The target is a bacterial galactosyldiacylglycerol synthase, or possibly one domain of it. Enzymes of this family attach galactose to a lipid to make galactolipids.

The site mixes several surfaces. Glu28, Glu29, Glu30, Asp34, Asp36 and Glu40 make much of it acidic. Tyr38 and Tyr46 offer aromatic faces, Met27, Ala42 and Ala49 add nonpolar ones, and Arg50 brings a positive charge.

Target sequence: MINLYDTHGRPLGSISETHLQFLIDSMEEESLDDQDYYLEAATLDYLEARGADMELVHFLRGLLGDHTGLTVRWSRD

The binder is a small helical protein that meets this site with two helices. From helix 1, Ile18, Leu22, Lys25 and Leu29 face the target. From helix 2, the contacts run from Arg43 to Glu58.

Starting design, the first template: SLKRIIAIIDKIRNLIKIFIALIEKAIELDKKFAKSGDPEDLRIARKSFRQIVPAFKEIIKTKDELIEVIESGDDDQ

Modelled complex:
Amino acid sequence: MINLYDTHGRPLGSISETHLQFLIDSMEEESLDDQDYYLEAATLDYLEARGADMELVHFLRGLLGDHTGLTVRWSRD
Amino acid sequence: SLKRIIAIIDKIRNLIKIFIALIEKAIELDKKFAKSGDPEDLRIARKSFRQIVPAFKEIIKTKDELIEVIESGDDDQ
Repeated sequence: MINLYDTHGRPLGSISETHLQFLIDSMEEESLDDQDYYLEAATLDYLEARGADMELVHFLRGLLGDHTGLTVRWSRD
Repeated sequence: SLKRIIAIIDKIRNLIKIFIALIEKAIELDKKFAKSGDPEDLRIARKSFRQIVPAFKEIIKTKDELIEVIESGDDDQ
């Protein structure tokens, strides 16, 4: 499983290896440079438009909430 | 068929809206950094700018799909 954390190290939940691979493929070079993503509403709209699993999209939209953006770090455990 | 063409056009329209939203947010974040001078604001702005490229690539790929469908099967021109 892939664990997600905020910038303060607070756990945000987990995603599958398949979900992580989709993010890597969709976000390309940004995900290769470091292990975090900046998520905003348009980012999630893009992922959905590209064909993301709705479970993944709903989960990420829940994390974003009413924030204008959220930095999410990932680690493989 | 015409249904396929219309569906692809709707996808392109949605991707363009997403692309514009990503650009607008990236500009907003750049202005935030210009005011704050905070290195974290710069890092976030750069991540936001990098999201524009994959969205643009998806528009180009979808445009190519549209051309292929028009040229291969719907020549009621």

Every structure and every verdict on binding below is computed; none has been measured. Each candidate carries two swaps and is compared with the template, the best design so far.

## Candidate 1: positions 18 and 47

What happens with valine in place of Ile18 on helix 1 and tyrosine in place of Lys47 on helix 2? In the template, Ile18 rests on the target's Asp45 and Tyr46. Lys47 forms salt bridges with the target's Asp34 and Asp36 and lies along Asp36 and Tyr38.

The candidate ranks far lower, so the template is unchanged. The model finds no trustworthy placement for the altered binder, which leaves no new contacts to read. One possible reason is that the bulky, rigid ring at 47 fits poorly, but the slimmer valine may matter too.

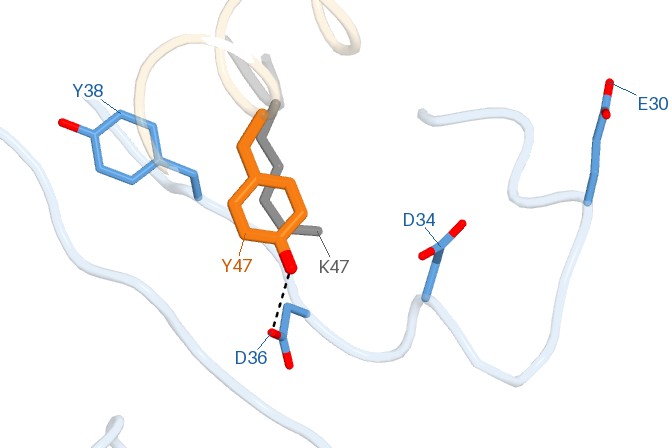
Close-up of tyrosine in place of Lys47, with the old side chain gray, the new one orange, and the target's Glu30, Asp34, Asp36 and Tyr38 blue. Here and below, any dashes link polar atoms that lie close in one sampled model; the text goes by what most predictions agree on, which may be fewer bonds.

## Candidate 2: positions 29 and 43

Can histidine in place of Leu29 and lysine in place of Arg43 serve this site? Leu29, on helix 1, packs against the target's Tyr38. Arg43, near the start of helix 2, forms a salt bridge with the target's Asp36.

This is a poorer predicted binder, and the template stays. Yet His29 still lies on Tyr38 and adds a hydrogen bond to the target's Glu40, while Lys43 keeps the salt bridge. The losses are nearby: the binder's Gln51 gives up its hydrogen bond to the backbone of Tyr38 and its packing on Thr43, and Ser48 loses its hydrogen bond to Glu40. Pro54 gains a backbone hydrogen bond to Tyr46. Perhaps the lost polar contacts outweigh the new ones.

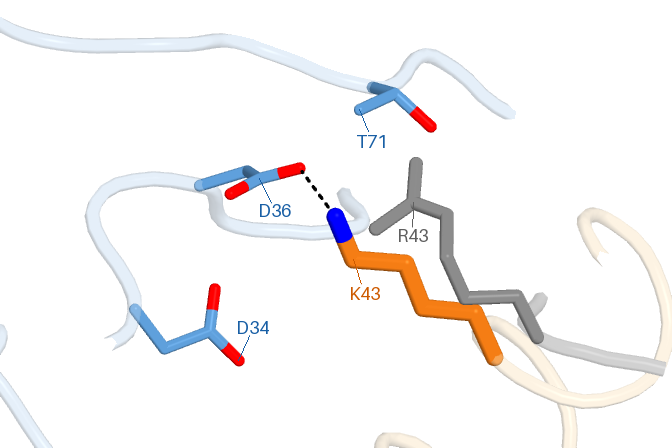
Close-up of lysine in place of Arg43, with the target's Asp34, Asp36 and Thr71.

## Candidate 3: positions 51 and 54

Helix 2 now gets two smaller side chains: asparagine in place of Gln51 and alanine in place of Pro54. Does trimming help or hurt? Gln51 packs on the target's Met27 and Thr43 and hydrogen-bonds to Thr43 and the backbone of Tyr38. Pro54 covers Met27, Glu28 and Tyr46.

The candidate ranks higher, and both swaps enter the template. Asn51 keeps both hydrogen bonds but drops the packing, and Ala54 keeps only Tyr46. Around them, the binder's Ile18 now reaches Ala42, Leu22 reaches Glu40, and Arg50 lies on Glu28. In exchange, Ser48 loses its hydrogen bond to Glu40, and Ala55 its packing on Tyr46. Smaller side chains may let the neighbors settle closer; which swap matters more is unknown.

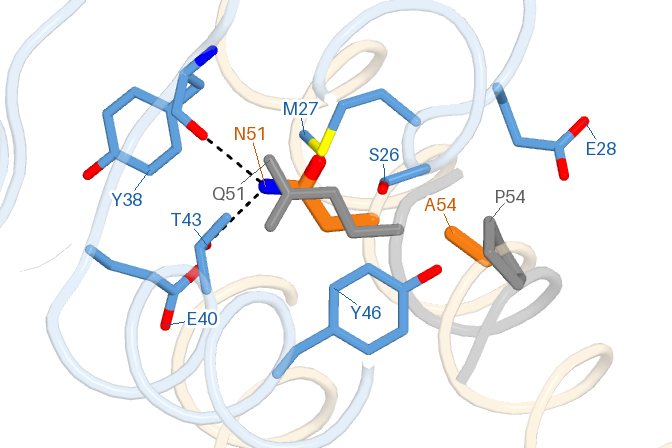
Close-up of asparagine in place of Gln51 and alanine in place of Pro54, with the target's Ser26, Met27, Glu28, Tyr38, Glu40, Thr43 and Tyr46.

## Candidate 4: positions 29 and 58

How does the site take histidine in place of Leu29 together with glutamine in place of Glu58? Leu29 packs on the target's Tyr38. Glu58, late in helix 2, lies against the target's Tyr46 and Arg50 and forms a salt bridge with that arginine.

The result is a predicted loss, and neither swap is kept. His29 holds Tyr38 and bonds to Glu40. Gln58 stays on Tyr46 but offers Arg50 only a hydrogen bond. Elsewhere, Ile18 leaves Ala42, Leu22 leaves Glu40, and Asn51 loses its bond to Thr43, although Lys47, Ala54 and Ala55 pick up tyrosine contacts. A likely factor is charge: neutral glutamine cannot form a salt bridge with Arg50.

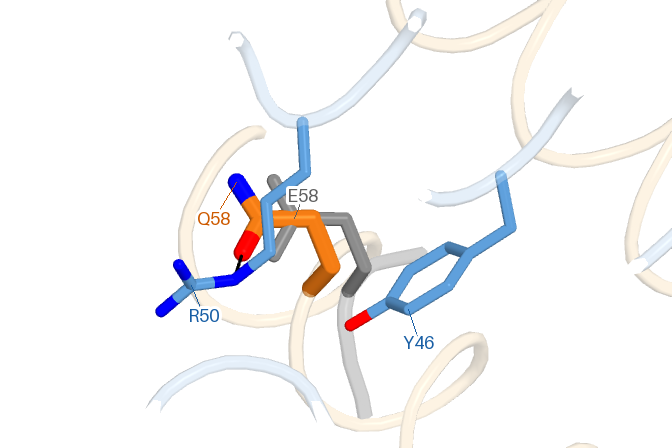
Close-up of glutamine in place of Glu58, with the target's Tyr46 and Arg50.

## Candidate 5: positions 25 and 47

Suppose arginine stands in place of Lys25 and leucine in place of Lys47. Does one positive charge for another, plus one charge removed, shift the balance? Lys25 packs on the target's Glu40. In the current template, Lys47 lies on Asp36 and hydrogen-bonds to its backbone.

The candidate ranks level with the template, which is retained. Arg25 adds a salt bridge to Glu40, and Leu47 trades its polar bond for packing on Asp36 and Tyr38. Some neighboring contacts appear, notably Ala55 on Tyr46, while others go, including those of the binder's Arg50 and Val53 with Glu28. The gains and losses may simply cancel.

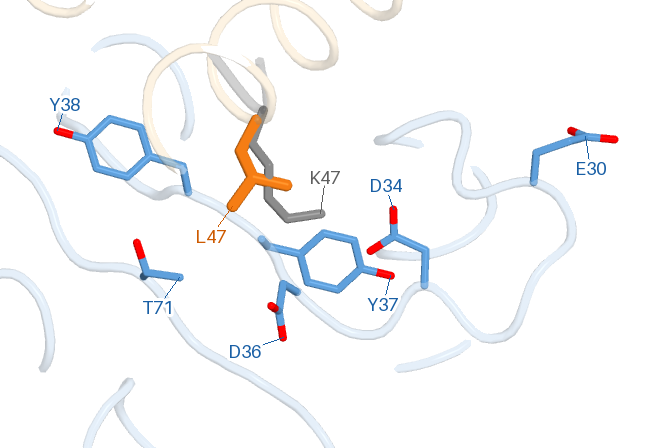
Close-up of leucine in place of Lys47, with the target's Glu30, Asp34, Asp36, Tyr37, Tyr38 and Thr71.

## Candidate 6: positions 40 and 44

Next come arginine in place of the binder's own Glu40 and leucine in place of Ile44, both on helix 2. Is either position sensitive? Glu40 only grazes the target's Thr7, whereas Ile44 packs on Tyr38.

The candidate ranks lower, and the template holds. Arg40 finds no lasting contact, and Leu44 still packs on Tyr38. These contacts don't explain the drop. Leucine is the same size as isoleucine but branches differently, so shape at 44 is one possibility, and the reversed charge at 40 is another.

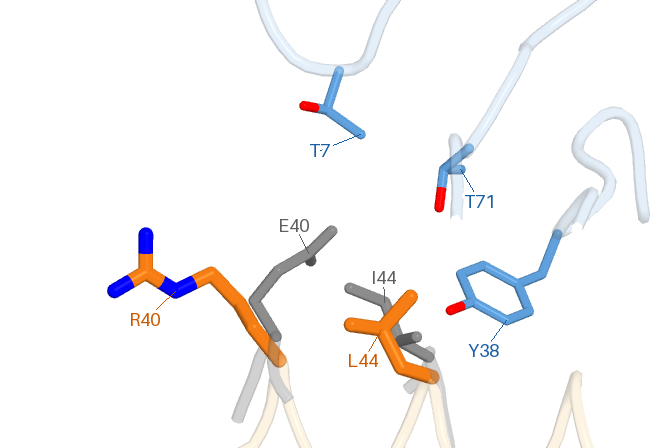
Close-up of leucine in place of Ile44 and arginine in place of the binder's Glu40, with the target's Thr7, Tyr38 and Thr71.

## Candidate 7: positions 11 and 54

Could larger aromatic side chains cover more of the target? Here tyrosine goes in place of Lys11 on helix 1 and also in place of Ala54 on helix 2. Lys11 makes only slight contact with the target's Ala49, and Ala54 sits on Tyr46.

Prediction says this is a poorer binder, and the template remains. Both rings do find surface: Tyr11 packs on Ala49, and Tyr54 covers Met27 as well as Tyr46. But the binder's Arg50, Val53 and Lys57 all lose their packing on Glu28. A bulky ring at 54 may hold these neighbors away.

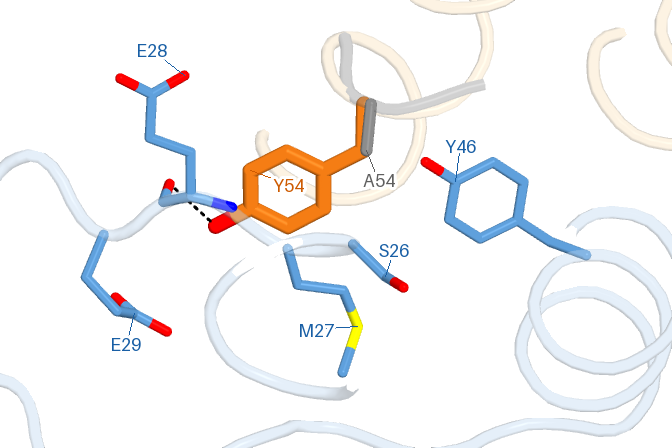
Close-up of tyrosine in place of Ala54, with the target's Ser26, Met27, Glu28, Glu29 and Tyr46.

## Candidate 8: positions 43 and 54

What if glutamine sits in place of Arg43 and threonine in place of Ala54? Arg43 forms a salt bridge with the target's Asp36, and Ala54 packs on Tyr46.

The pair brings a predicted loss and is set aside. Gln43 has no steady partner, while Thr54 still touches Tyr46. Lys47 swaps its hydrogen bond to the backbone of Asp36 for packing on Tyr38. The binder's Arg50 forms a salt bridge with Asp34 but leaves Glu28, as does Val53. Glutamine carries no charge to pair with Asp36, which probably contributes.

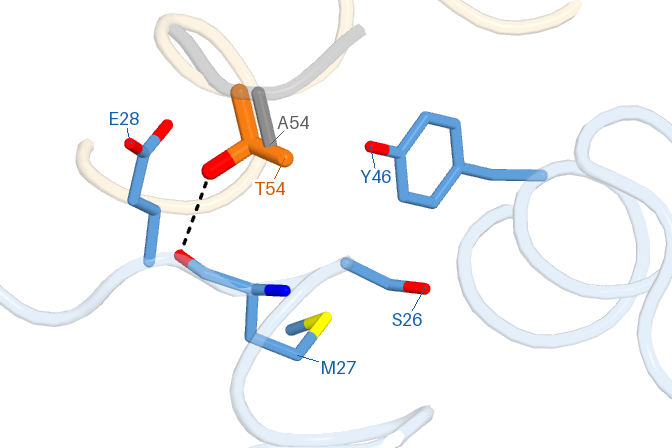
Close-up of threonine in place of Ala54, with the target's Ser26, Met27, Glu28 and Tyr46.

## Candidate 9: positions 21 and 54

Threonine in place of Ala54 returns, now beside asparagine in place of Ala21 on helix 1. Does a different partner change the picture? Ala21 lies at the edge of contact with the target's Glu40 and Ala42, and Ala54 packs on Tyr46.

Again the candidate ranks lower, and the template is kept. Both new residues touch what the old ones touched. Lys47 gains packing on Tyr38, and Val53 loses Glu28. The contacts give little explanation, though threonine is bulkier and more polar than alanine, which may suit this spot less well.

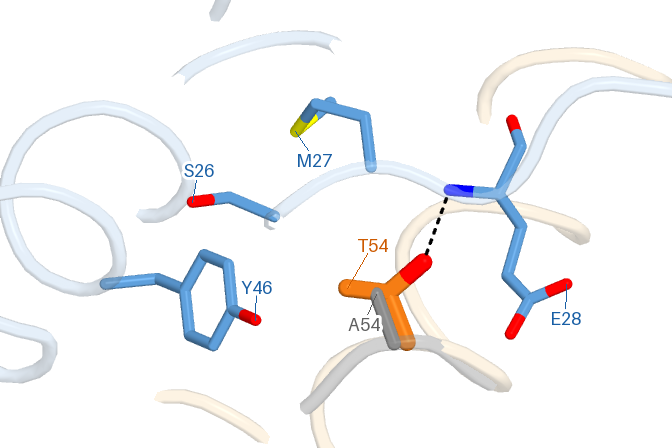
Close-up of threonine in place of Ala54, shown with the target's Ser26, Met27, Glu28 and Tyr46.

## Candidate 10: positions 35 and 50

Would you expect leucine in place of the binder's Arg50 to work beside so many acids, with arginine in place of Lys35 alongside it? Lys35, at the end of helix 1, has no steady contact. Arg50, on helix 2, packs on the target's Glu28.

This is a better predicted binder, and both swaps join the template. Arg35 still touches nothing, while Leu50 spreads over Glu28, Glu29 and Glu30. Broader packing may be worth more here than a positive charge that forms no salt bridge in the template. The pair is tested together, however, so position 35 can't be ruled out.

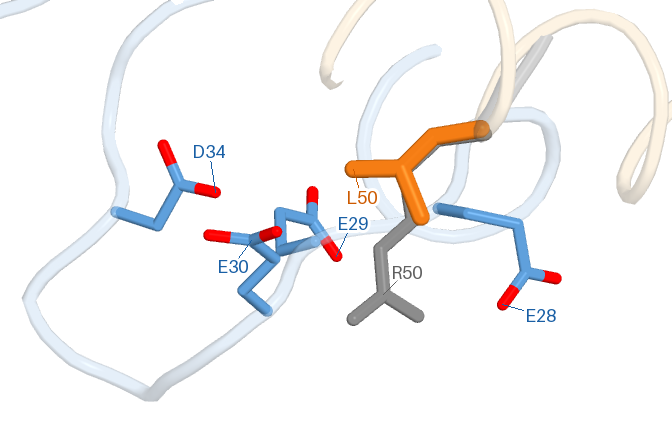
Close-up of leucine in place of the binder's Arg50, with the target's Glu28, Glu29, Glu30 and Asp34.

## Candidate 11: positions 25 and 29

Do two polar side chains on helix 1, asparagine in place of Lys25 and histidine in place of Leu29, improve the grip? Lys25 packs on the target's Glu40, and Leu29 on Tyr38.

There is no clear change in rank, so the template stands. Both newcomers keep the old packing and add hydrogen bonds to Glu40. Ala55 also gains Tyr46, but Ile18 loses Ala42 and Leu22 loses Glu40. The added polar bonds may be offset by that lost packing.

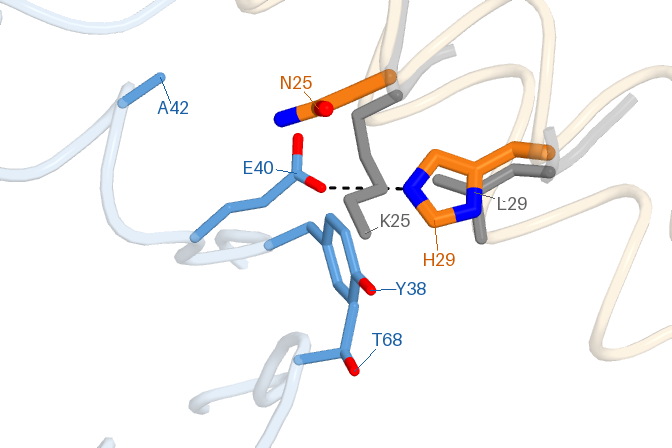
Close-up of asparagine in place of Lys25 and histidine in place of Leu29, with the target's Tyr38, Glu40, Ala42 and Thr68.

## Candidate 12: positions 7 and 25

Now asparagine in place of Lys25 is paired with glutamate in place of Ala7, far up helix 1. Does it matter? Ala7 has no steady contact with the target, and Lys25 packs on Glu40.

The two designs rank about equally, and the template is not replaced. Glu7 remains without a partner. Asn25 keeps its packing and gains a hydrogen bond to Glu40. That bond may only make up for the lost positive charge.

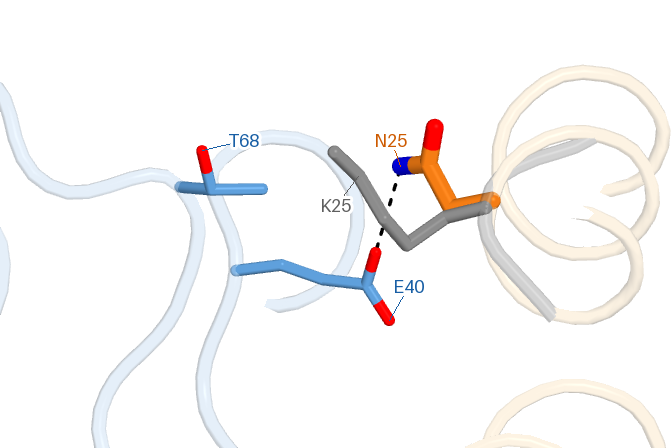
Close-up of asparagine in place of Lys25, with the target's Glu40 and Thr68.

## Candidate 13: positions 53 and 61

Is there something to win from isoleucine in place of Val53 and glutamate in place of Lys61, both on helix 2? Val53 packs on the target's Glu28. Lys61 sits near the target's Arg50, where two positive charges should repel.

Neither a predicted gain nor a loss emerges, and the template continues. Ile53 packs on Glu28 just as valine does. Glu61 removes the like charge but forms no steady contact with Arg50, which may be why the reversal earns so little.

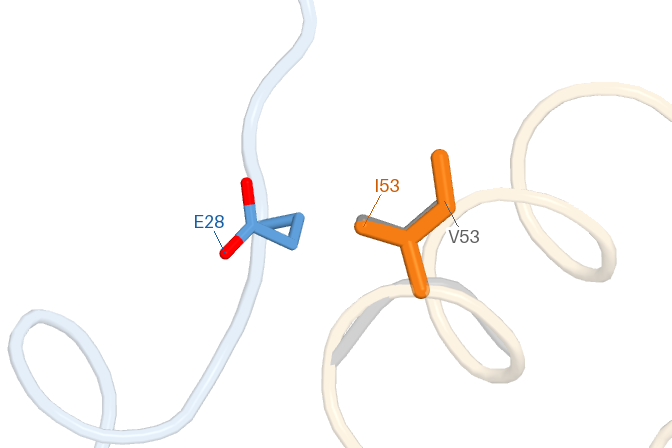
Close-up of isoleucine in place of Val53, with the target's Glu28.

## Candidate 14: positions 48 and 55

How much room is there under helix 2? Tyrosine in place of Ser48 and glutamate in place of Ala55 both enlarge small residues. Ser48 packs on the target's Tyr38, and Ala55 just brushes Tyr46.

The candidate falls far down the predicted ranking, and the template is untouched. The model can't place the altered binder reliably, so no new contacts can be described. Both side chains are much larger than those they replace and may not fit, but the share of each is unknown.

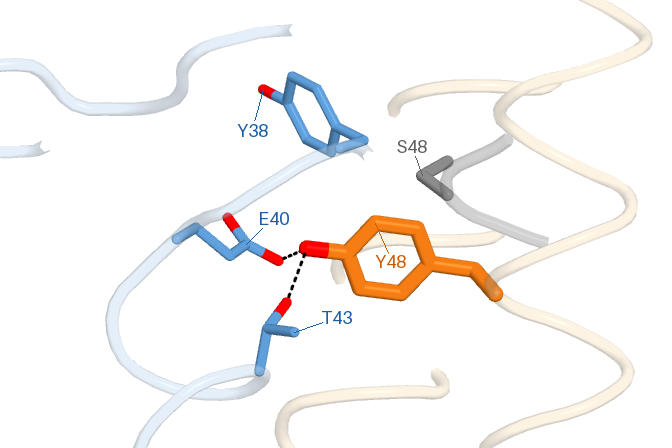
Close-up of tyrosine in place of Ser48, with the target's Tyr38, Glu40 and Thr43.

## Candidate 15: positions 18 and 51

What do phenylalanine in place of Ile18 and glutamine in place of Asn51 do together? Ile18 packs on the target's Ala42, Asp45 and Tyr46. Asn51 hydrogen-bonds to Thr43 and the backbone of Tyr38.

A large predicted loss follows, and the template survives. Phe18 reaches Ala49 but leaves Ala42. Gln51 keeps both hydrogen bonds and adds packing on Met27 and Thr43. Leu15 and Ala54 gain contacts too, while Leu22 loses Glu40. On contacts alone, so large a drop is unexplained; the extra bulk at both positions may carry a cost they don't show.

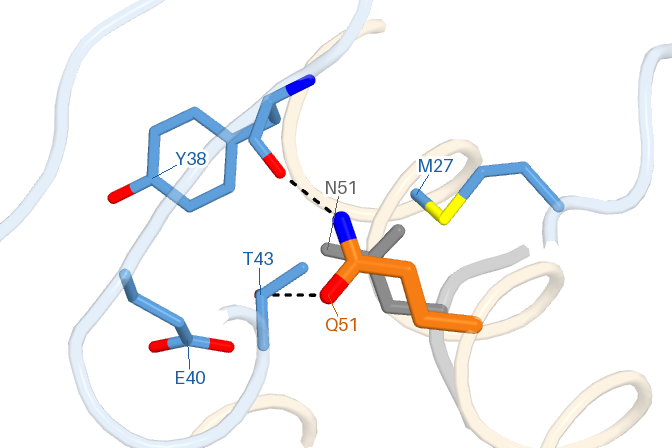
Close-up of glutamine in place of Asn51, with the target's Met27, Tyr38, Glu40 and Thr43.

## Candidate 16: positions 44 and 50

Can phenylalanine stand in place of both Ile44 and Leu50 on helix 2? Ile44 packs on the target's Tyr38, and Leu50 lies across Glu28, Glu29 and Glu30.

The candidate ranks lower, and the template is not changed. Phe50 covers the same three glutamates, but Phe44 loses Tyr38 and merely skims Thr71. Lys57 also stops packing on Glu28. The larger ring at 44 probably fits poorly against Tyr38, though the swap at 50 may share the blame.

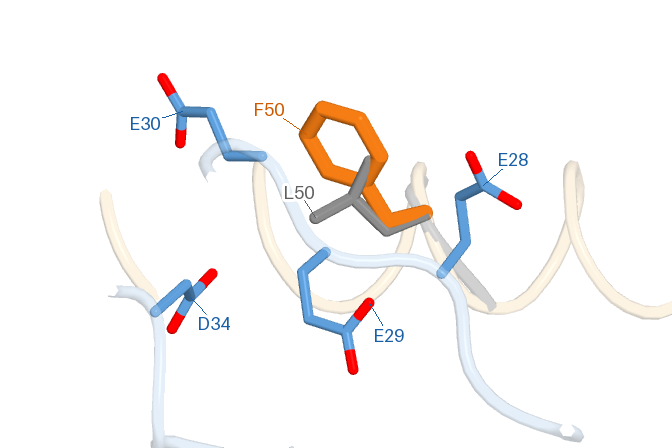
Close-up of phenylalanine in place of Leu50, with the target's Glu28, Glu29, Glu30 and Asp34.

## The design that remains

The best design is the template after candidate 10. It differs from the start by Arg35, Leu50, Asn51 and Ala54, and is the better predicted binder of the two.

Final design: SLKRIIAIIDKIRNLIKIFIALIEKAIELDKKFARSGDPEDLRIARKSFLNIVAAFKEIIKTKDELIEVIESGDDDQ

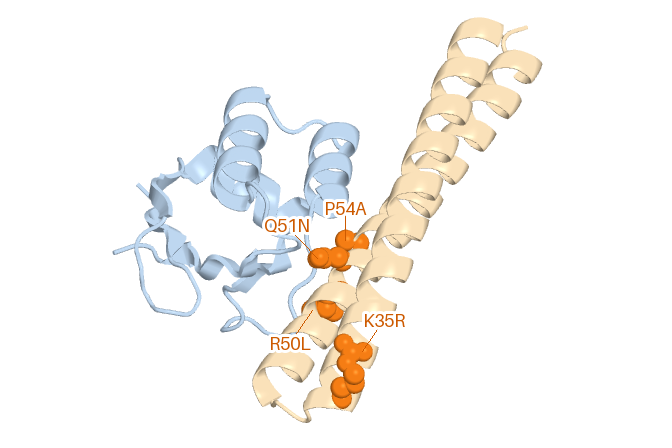
The whole final complex, with the target pale blue, the binder pale orange, and the side chains that differ from the start as orange spheres.

## What this target wants from a binder

The predictions favor a snug nonpolar core with charges placed around it. On helix 1, Ile18 and Leu22 cover Ala42 and Tyr46, and Leu29 packs on Tyr38. Both changes at 18 come with large losses, though always beside another swap. Histidine at 29 gains a bond to Glu40 but never a better rank. Position 25 is forgiving: lysine, arginine and asparagine all suit Glu40.

On helix 2, isoleucine is favored at 44, and small residues at 48 and 54. Every larger side chain tried at 54 accompanies a loss. Asparagine at 51 keeps its hydrogen bonds with little bulk, and leucine at 50 spreads over the glutamates.

For charge, the predictions favor arginine at 43, facing Asp36, and glutamate at 58, facing the target's Arg50. Lys47 also faces acids, yet leucine there costs nothing clear, while tyrosine appears in a failed pair.

What to avoid, then, is bulk in tight places and the loss of a well-paired charge. A new contact is no guarantee either, since several candidates gain some and still rank lower. Because all swaps come in pairs, these lessons are leanings, best tested one swap at a time.